Client: This site offers a sheet with exposed nonpolar side chains, a glycine-rich stretch of backbone and charges around the rim. How does a binder cover the greasy parts while satisfying the polar ones? The target is a YCII-related domain-containing protein from sordariomyceta, possibly one domain of it.

Target sequence: MATEAPKKMEWLVVVPDFPGAHEKRIAVRPQHFANLGPVKESGVFQMGGAVLNEVPTSSDPKDFSFAGSTIVVLASSREEIKEILRQDVYAKEGVWDVENVSRFPS

Starting 70-residue minibinder: MKKFKDLSPKQKKFVKMAAKAFKAMTEEEAKKFIPGGDFYFLDDDDNKTFRIYITEENGKPVPHAEIILN

Modelled complex:
Amino acid sequence: MATEAPKKMEWLVVVPDFPGAHEKRIAVRPQHFANLGPVKESGVFQMGGAVLNEVPTSSDPKDFSFAGSTIVVLASSREEIKEILRQDVYAKEGVWDVENVSRFPS
Amino acid sequence: MKKFKDLSPKQKKFVKMAAKAFKAMTEEEAKKFIPGGDFYFLDDDDNKTFRIYITEENGKPVPHAEIILN
């Protein structure tokens, strides 16, 4: 009999931004948020946010020093995590360095 | 100033997962994501910035979280 499908687990995922990606991240940030609904409703994307290098000086995202993003996702492998990330506008527009993603079990 | 007890259930879960990740990070990952021992997380859902850091108490890591911006 065929093997069972790989079991999905919750992972804390941290993906770095490419150097110099700040302006691009700001430009596409509204699209990123607009596209999150379906993946949150499916349960794949459970929560997330930006990772910052330092305390922000204001509430204006233009003033933030982004290091990358962190998300909690359901996935069965690092490659599946990369594929989830690749669907995001941040990956498509060259903000996220998906190949250097880190994952940590819940 | 709001502390861990004031976080939502999802935020509390995230802080606990982050604390576990800090213990599992390689030195290179830590330099990249927690370069001073502090993790600054801007939550997508309520647009607040959390400072997450770990202290050692009785030889065990203890996570802390503070809300920095509203």

Consultant: All structures and binding effects here are computed estimates, with no experimental test behind them. The binder's first helix lies across target L12, M47 and F104, and its second meets target V14 and P16. Binder Y40, L42 and D44 form backbone hydrogen bonds with target L52, A50 and G48. Each mutant is made from and compared with the working design, the best so far.

Client: What does F33Y do in the binder's second helix?

Consultant: Predicted binding is about the same. Tyrosine keeps phenylalanine's contacts with target V14 and P16 and also reaches S102, without evident benefit. The starting sequence remains the working design.

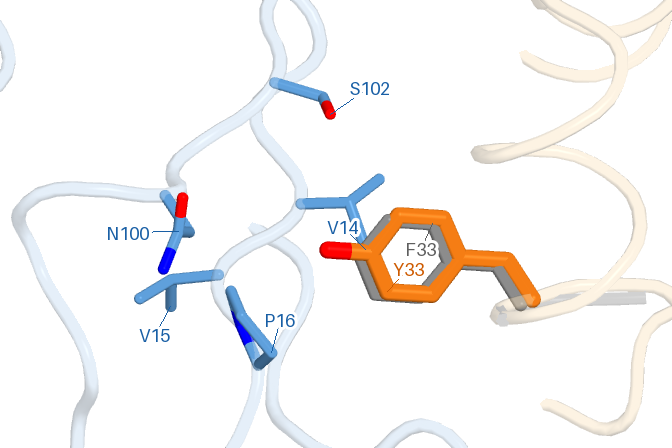
Binder F33Y, with the old side chain gray and the new one orange, beside target V14, P16 and S102 in blue. The close-ups each come from a single predicted structure, whose polar contacts are dashed; a bond that most other predictions lack is treated as absent in the text.

Client: And K20R, in the first helix?

Consultant: The predicted effect is neutral. Lysine hydrogen-bonds to the backbone of target S106, while arginine keeps the charge and touches S106 without that bond. The replacement is not kept.

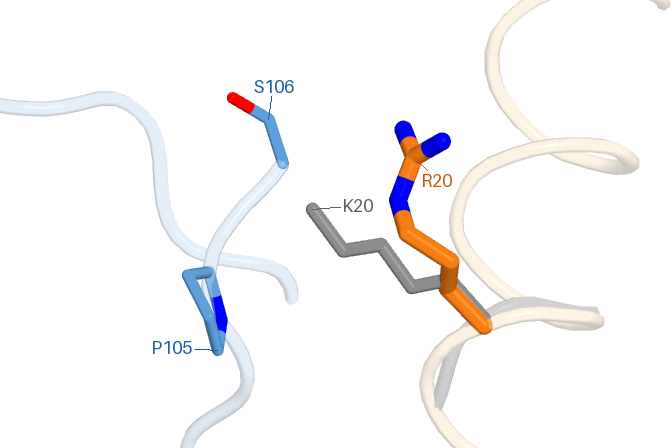
Binder K20R near target P105 and S106.

Client: What about M25I in the loop between the helices, with F41M in the first strand?

Consultant: This mutant is predicted to bind far worse and is dropped. Binder position 25 still touches target F104. The binder's F41 ring covers target M47, G48, G49 and T70, whereas methionine meets only G49, and binder Y40 and L42 lose their backbone hydrogen bonds to the target. Glycines leave a flat surface, so a ring there may steady the strand pairing, though M25I could share the blame.

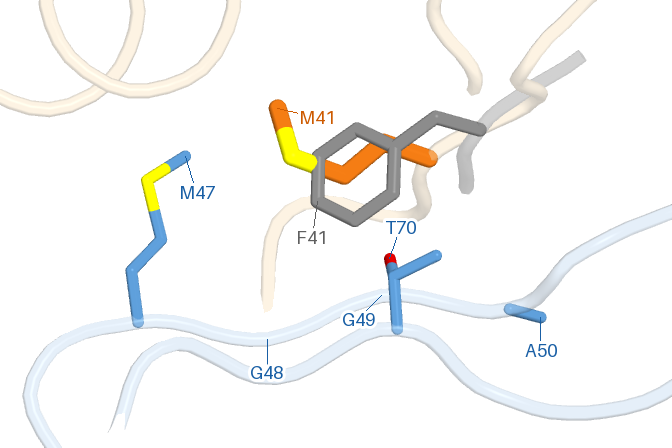
Binder F41M with target M47, G48, G49 and T70.

Client: How does K13V fare in the first helix?

Consultant: Predicted affinity is essentially unchanged. Valine gives up the salt bridge to target E10 and finds no lasting contact, which suggests that this ion pair contributes little overall. Lysine stays.

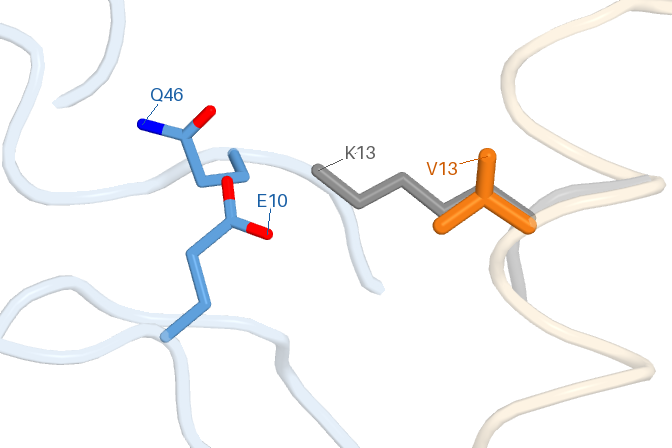
Binder K13V near target E10 and Q46.

Client: And K32R, in the second helix?

Consultant: It is predicted to strengthen binding, and joins the working design. Both side chains are positive and rest against target P16. Binder F14 gains contact with target V72 elsewhere, but the local contacts do not explain the improvement.

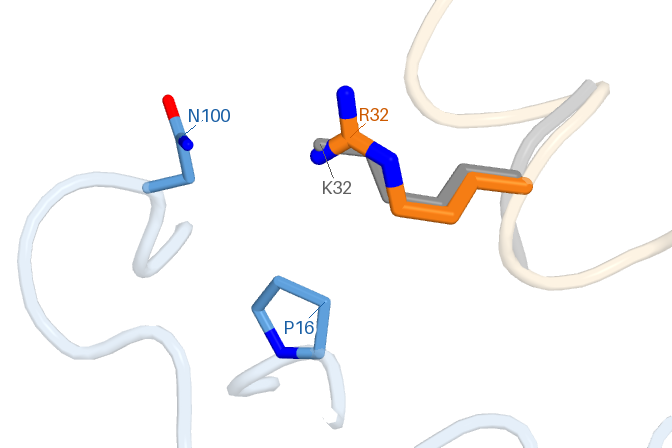
Binder K32R beside target P16 and N100.

Client: What happens with M17I in the first helix together with F33Y?

Consultant: Predicted affinity increases, and both are carried forward. Isoleucine touches target L12, V72 and S106, as methionine does. Binder Y33 keeps target V14 but leaves V15 and P16, while new contacts elsewhere include a hydrogen bond from binder N47 to target R29. The earlier neutral result for F33Y hints that the stiffer, branched isoleucine helps, but no mutant isolates it.

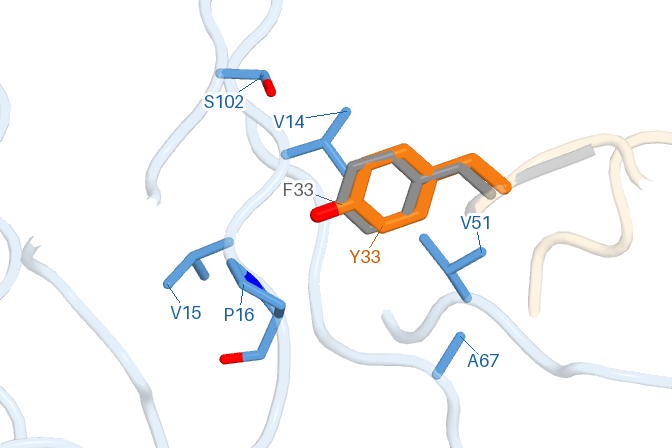
Binder F33Y with target V14, V15, P16 and S102.

Client: What about L69M, in the binder's tail?

Consultant: Binding is predicted to stay much the same. Leucine only grazes target P56, and methionine has no consistent partner, so little seems at stake. Leucine is retained.

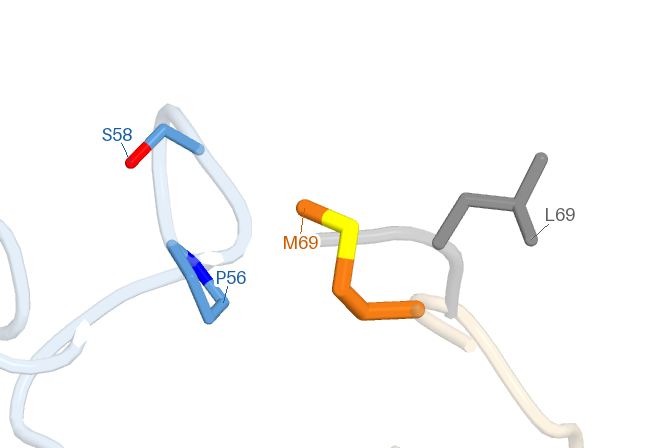
Binder L69M near target P56 and S58.

Client: Suppose K10R in the first helix comes with Y40A and F41W in the first strand.

Consultant: The predicted effect is strongly negative, so none is kept. Arginine loses the hydrogen bond to the backbone of target Q46. Alanine preserves the backbone pairing with target L52 but cannot reach N53 or E54. Tryptophan hydrogen-bonds to target T70 yet loses G48. Poorer coverage along the strand is a plausible cause, although the replacements cannot be separated.

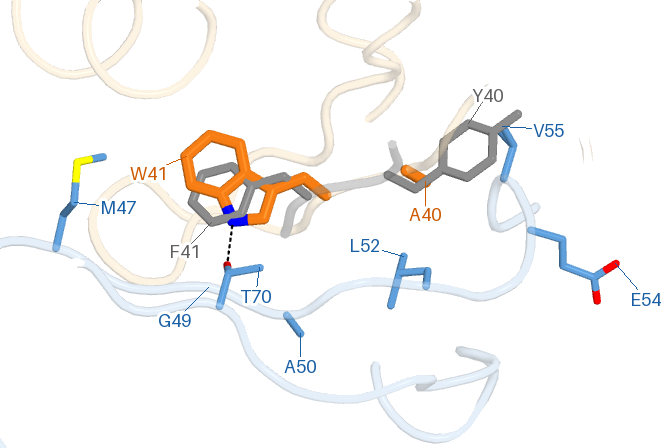
Binder Y40A and F41W with target G49, L52, E54, V55 and T70.

Client: And F41E, with N70G at the binder's C-terminus?

Consultant: The pair is predicted to weaken binding greatly and is discarded. Phenylalanine lies against target G48, G49 and T70, while glutamate merely brushes G48, G49 and A50. A carboxylate is costly to remove from water and probably suits this uncharged patch poorly. Binder position 70 also loses target S59, which may contribute.

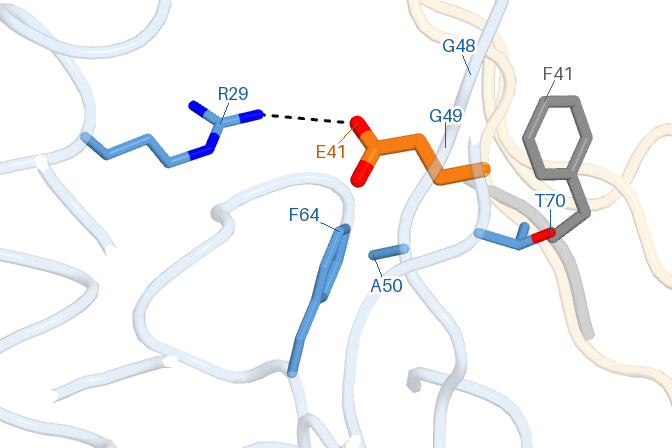
Binder F41E near target G48, G49, A50 and T70.

Client: What of I17M and Y33F, plus L42Y in the first strand?

Consultant: Predicted affinity decreases, and the working design stands. Tyrosine retains leucine's contacts with target A50, L52 and F64, but nearby binder D44 loses its backbone bond to target G48 while gaining a salt bridge to R29. The other replacements undo a favorable pair, even though binder M17 adds target W11 and binder F33 regains target V15 and P16. That reversal could account for the decline without any harm from L42Y.

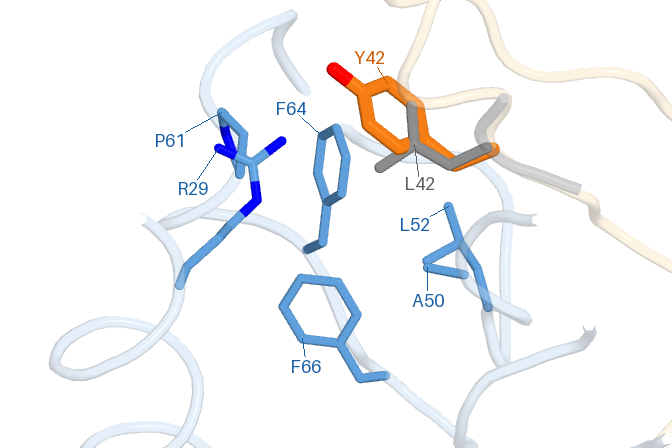
Binder L42Y beside target A50, L52 and F64.

Client: How about K10N and I17W in the first helix, with E29D in the second?

Consultant: Together they are predicted to diminish binding sharply, and are set aside. Asparagine lacks the bond to target Q46. The shorter aspartate still hydrogen-bonds to target S102 but no longer touches F104. Tryptophan adds target E10 and W11, while binder F14 loses target V72, so the large ring may crowd its neighbor. Any of these changes could matter.

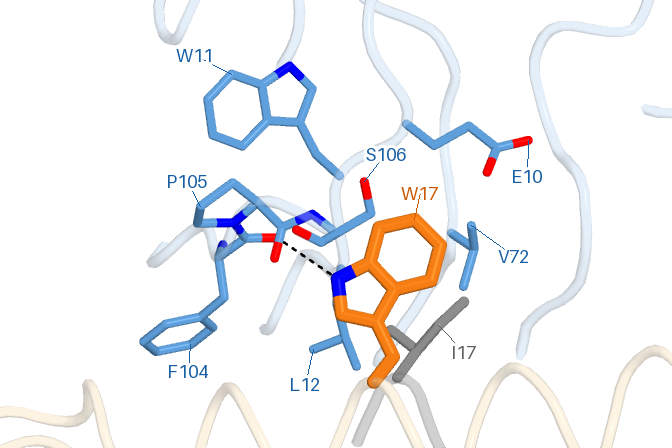
Binder I17W among target E10, W11, L12, V72 and S106.

Client: What do I17L, Y40F and L42K do together?

Consultant: The mutant is predicted to bind worse and is not adopted. Binder L17 keeps the same partners, F40 loses target N53, and K42 gives up side-chain contact with target A50 and L52 while keeping F64. The backbone pairing survives, but binder F41 loses the target's glycines. A charge on this strand may disturb its nonpolar fit, though that effect is not isolated.

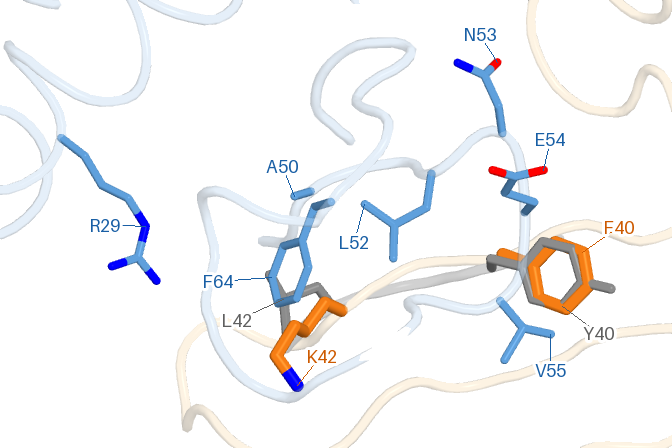
Binder Y40F and L42K with target A50, L52, N53 and F64.

Client: And A21L in the first helix, with R32W and Y40K?

Consultant: Predicted affinity decreases steeply, so the working design is unchanged. In that design, binder A21 touches target F104, R32 touches target P16, and Y40 runs along target L52 through V55. The mutant cannot be placed reliably on the target, so there are no new contacts to explain the loss.

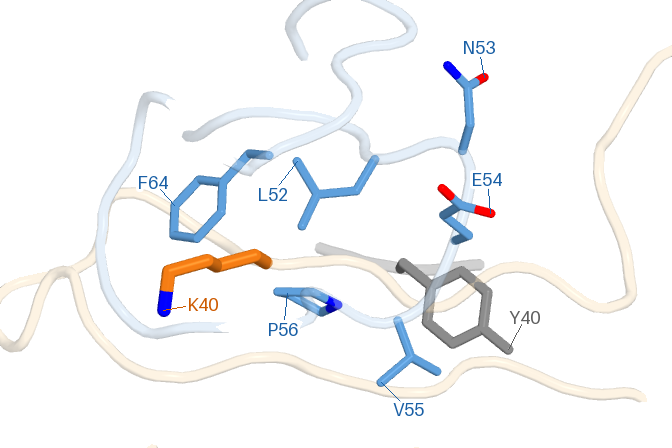
Binder Y40K, laid onto the earlier design's pose, near target L52, N53, E54 and V55.

Client: What about A24L in the first helix, T49I in the second strand and N70S?

Consultant: These are predicted to boost binding, and all enter the working design. Leucine keeps alanine's contact with target F104 and extends to P105. Threonine meets only target P56, whereas isoleucine also reaches L52 and F64. Serine lets go of target S59, and binder L42 and N47 lose their respective links to target L52 and R29. Added nonpolar coverage probably outweighs those losses, but the credit belongs to the set.

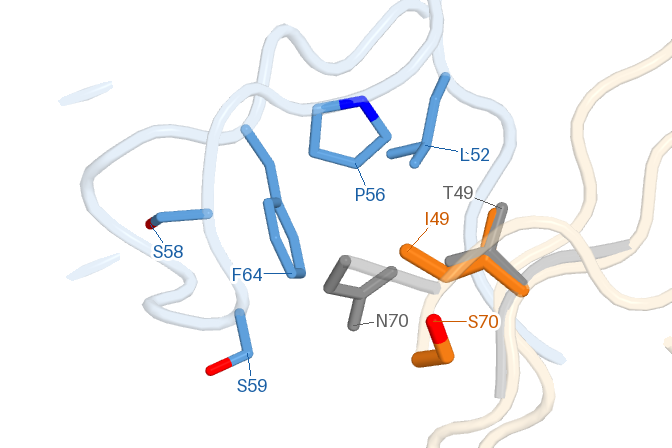
Binder T49I and N70S with target L52, P56, S59 and F64.

Client: How do K20M and M25T fare with N47Q in the second strand?

Consultant: They are predicted to weaken binding markedly, and none is retained. Methionine cannot make lysine's hydrogen bond to target S106. Threonine still touches target F104, and glutamine gains a hydrogen bond to target R29. K20R loses the same S106 bond harmlessly, so the missing charge or contact at binder position 20, or the smaller, more polar residue at 25, seems a likelier cause.

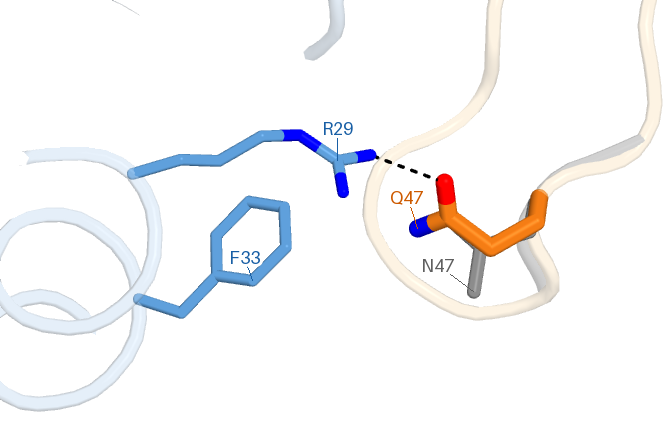
Binder N47Q near target R29 and F33.

Client: And I17L with N47V?

Consultant: The predicted effect is negative, and the pair is left out. Leucine meets target L12, V72 and S106 just as isoleucine does, while valine loses asparagine's faint contact with target R29 and F33. Binder K13 also parts from target M47, and binder D44 from target L36. Side-chain shape may be shifting the fit, but either replacement could be responsible.

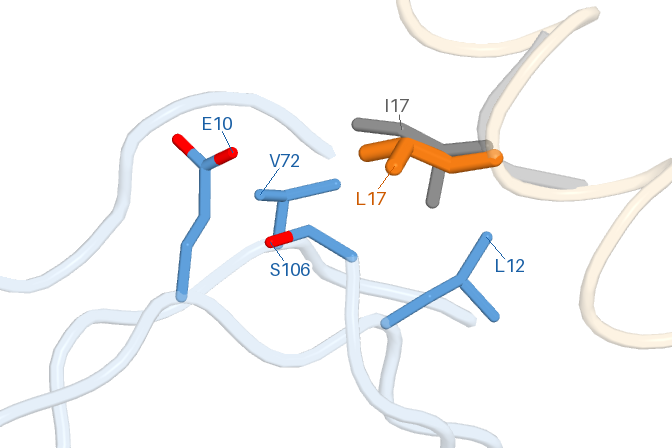
Binder I17L beside target L12, V72 and S106.

Client: Which design comes out best overall?

Consultant: The one carrying M17I, A24L, K32R, F33Y, T49I and N70S, which is predicted to bind far better than the start, with a confidently modeled interface.

Its sequence: MKKFKDLSPKQKKFVKIAAKAFKLMTEEEAKRYIPGGDFYFLDDDDNKIFRIYITEENGKPVPHAEIILS

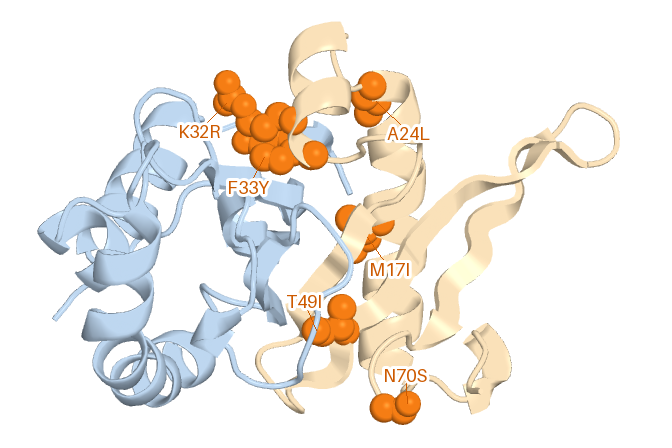
The whole final complex, with the target pale blue, the binder pale orange and the side chains that differ from the start as orange spheres.

Client: So what does this target want from a binder?

Consultant: The predictions favor backbone pairing through binder Y40, L42 and D44, surrounded by well-fitted nonpolar side chains. That means phenylalanine at binder position 41 over target G48 and G49, tyrosine at 40 along target L52 through V55, and leucine at 42. In the first helix, binder F14 and I17 cover target L12 and V72, while binder A21, M25 and E29 gather around target F104.

At the edges, they favor arginine at binder position 32 and, as part of a combination, larger aliphatic residues at 24 and 49. Binder positions 13 and 69 appear tolerant, position 33 accepts phenylalanine or tyrosine, and position 20 accepts lysine or arginine.

They argue against replacing binder F41, putting charges on the pairing strand, trimming Y40 or M25, or placing tryptophan or leucine at 17. Those cautions come from combined replacements, so each is an inference. The clearest pattern is that every mutant lacking the phenyl ring over the target's glycines is predicted to bind far worse.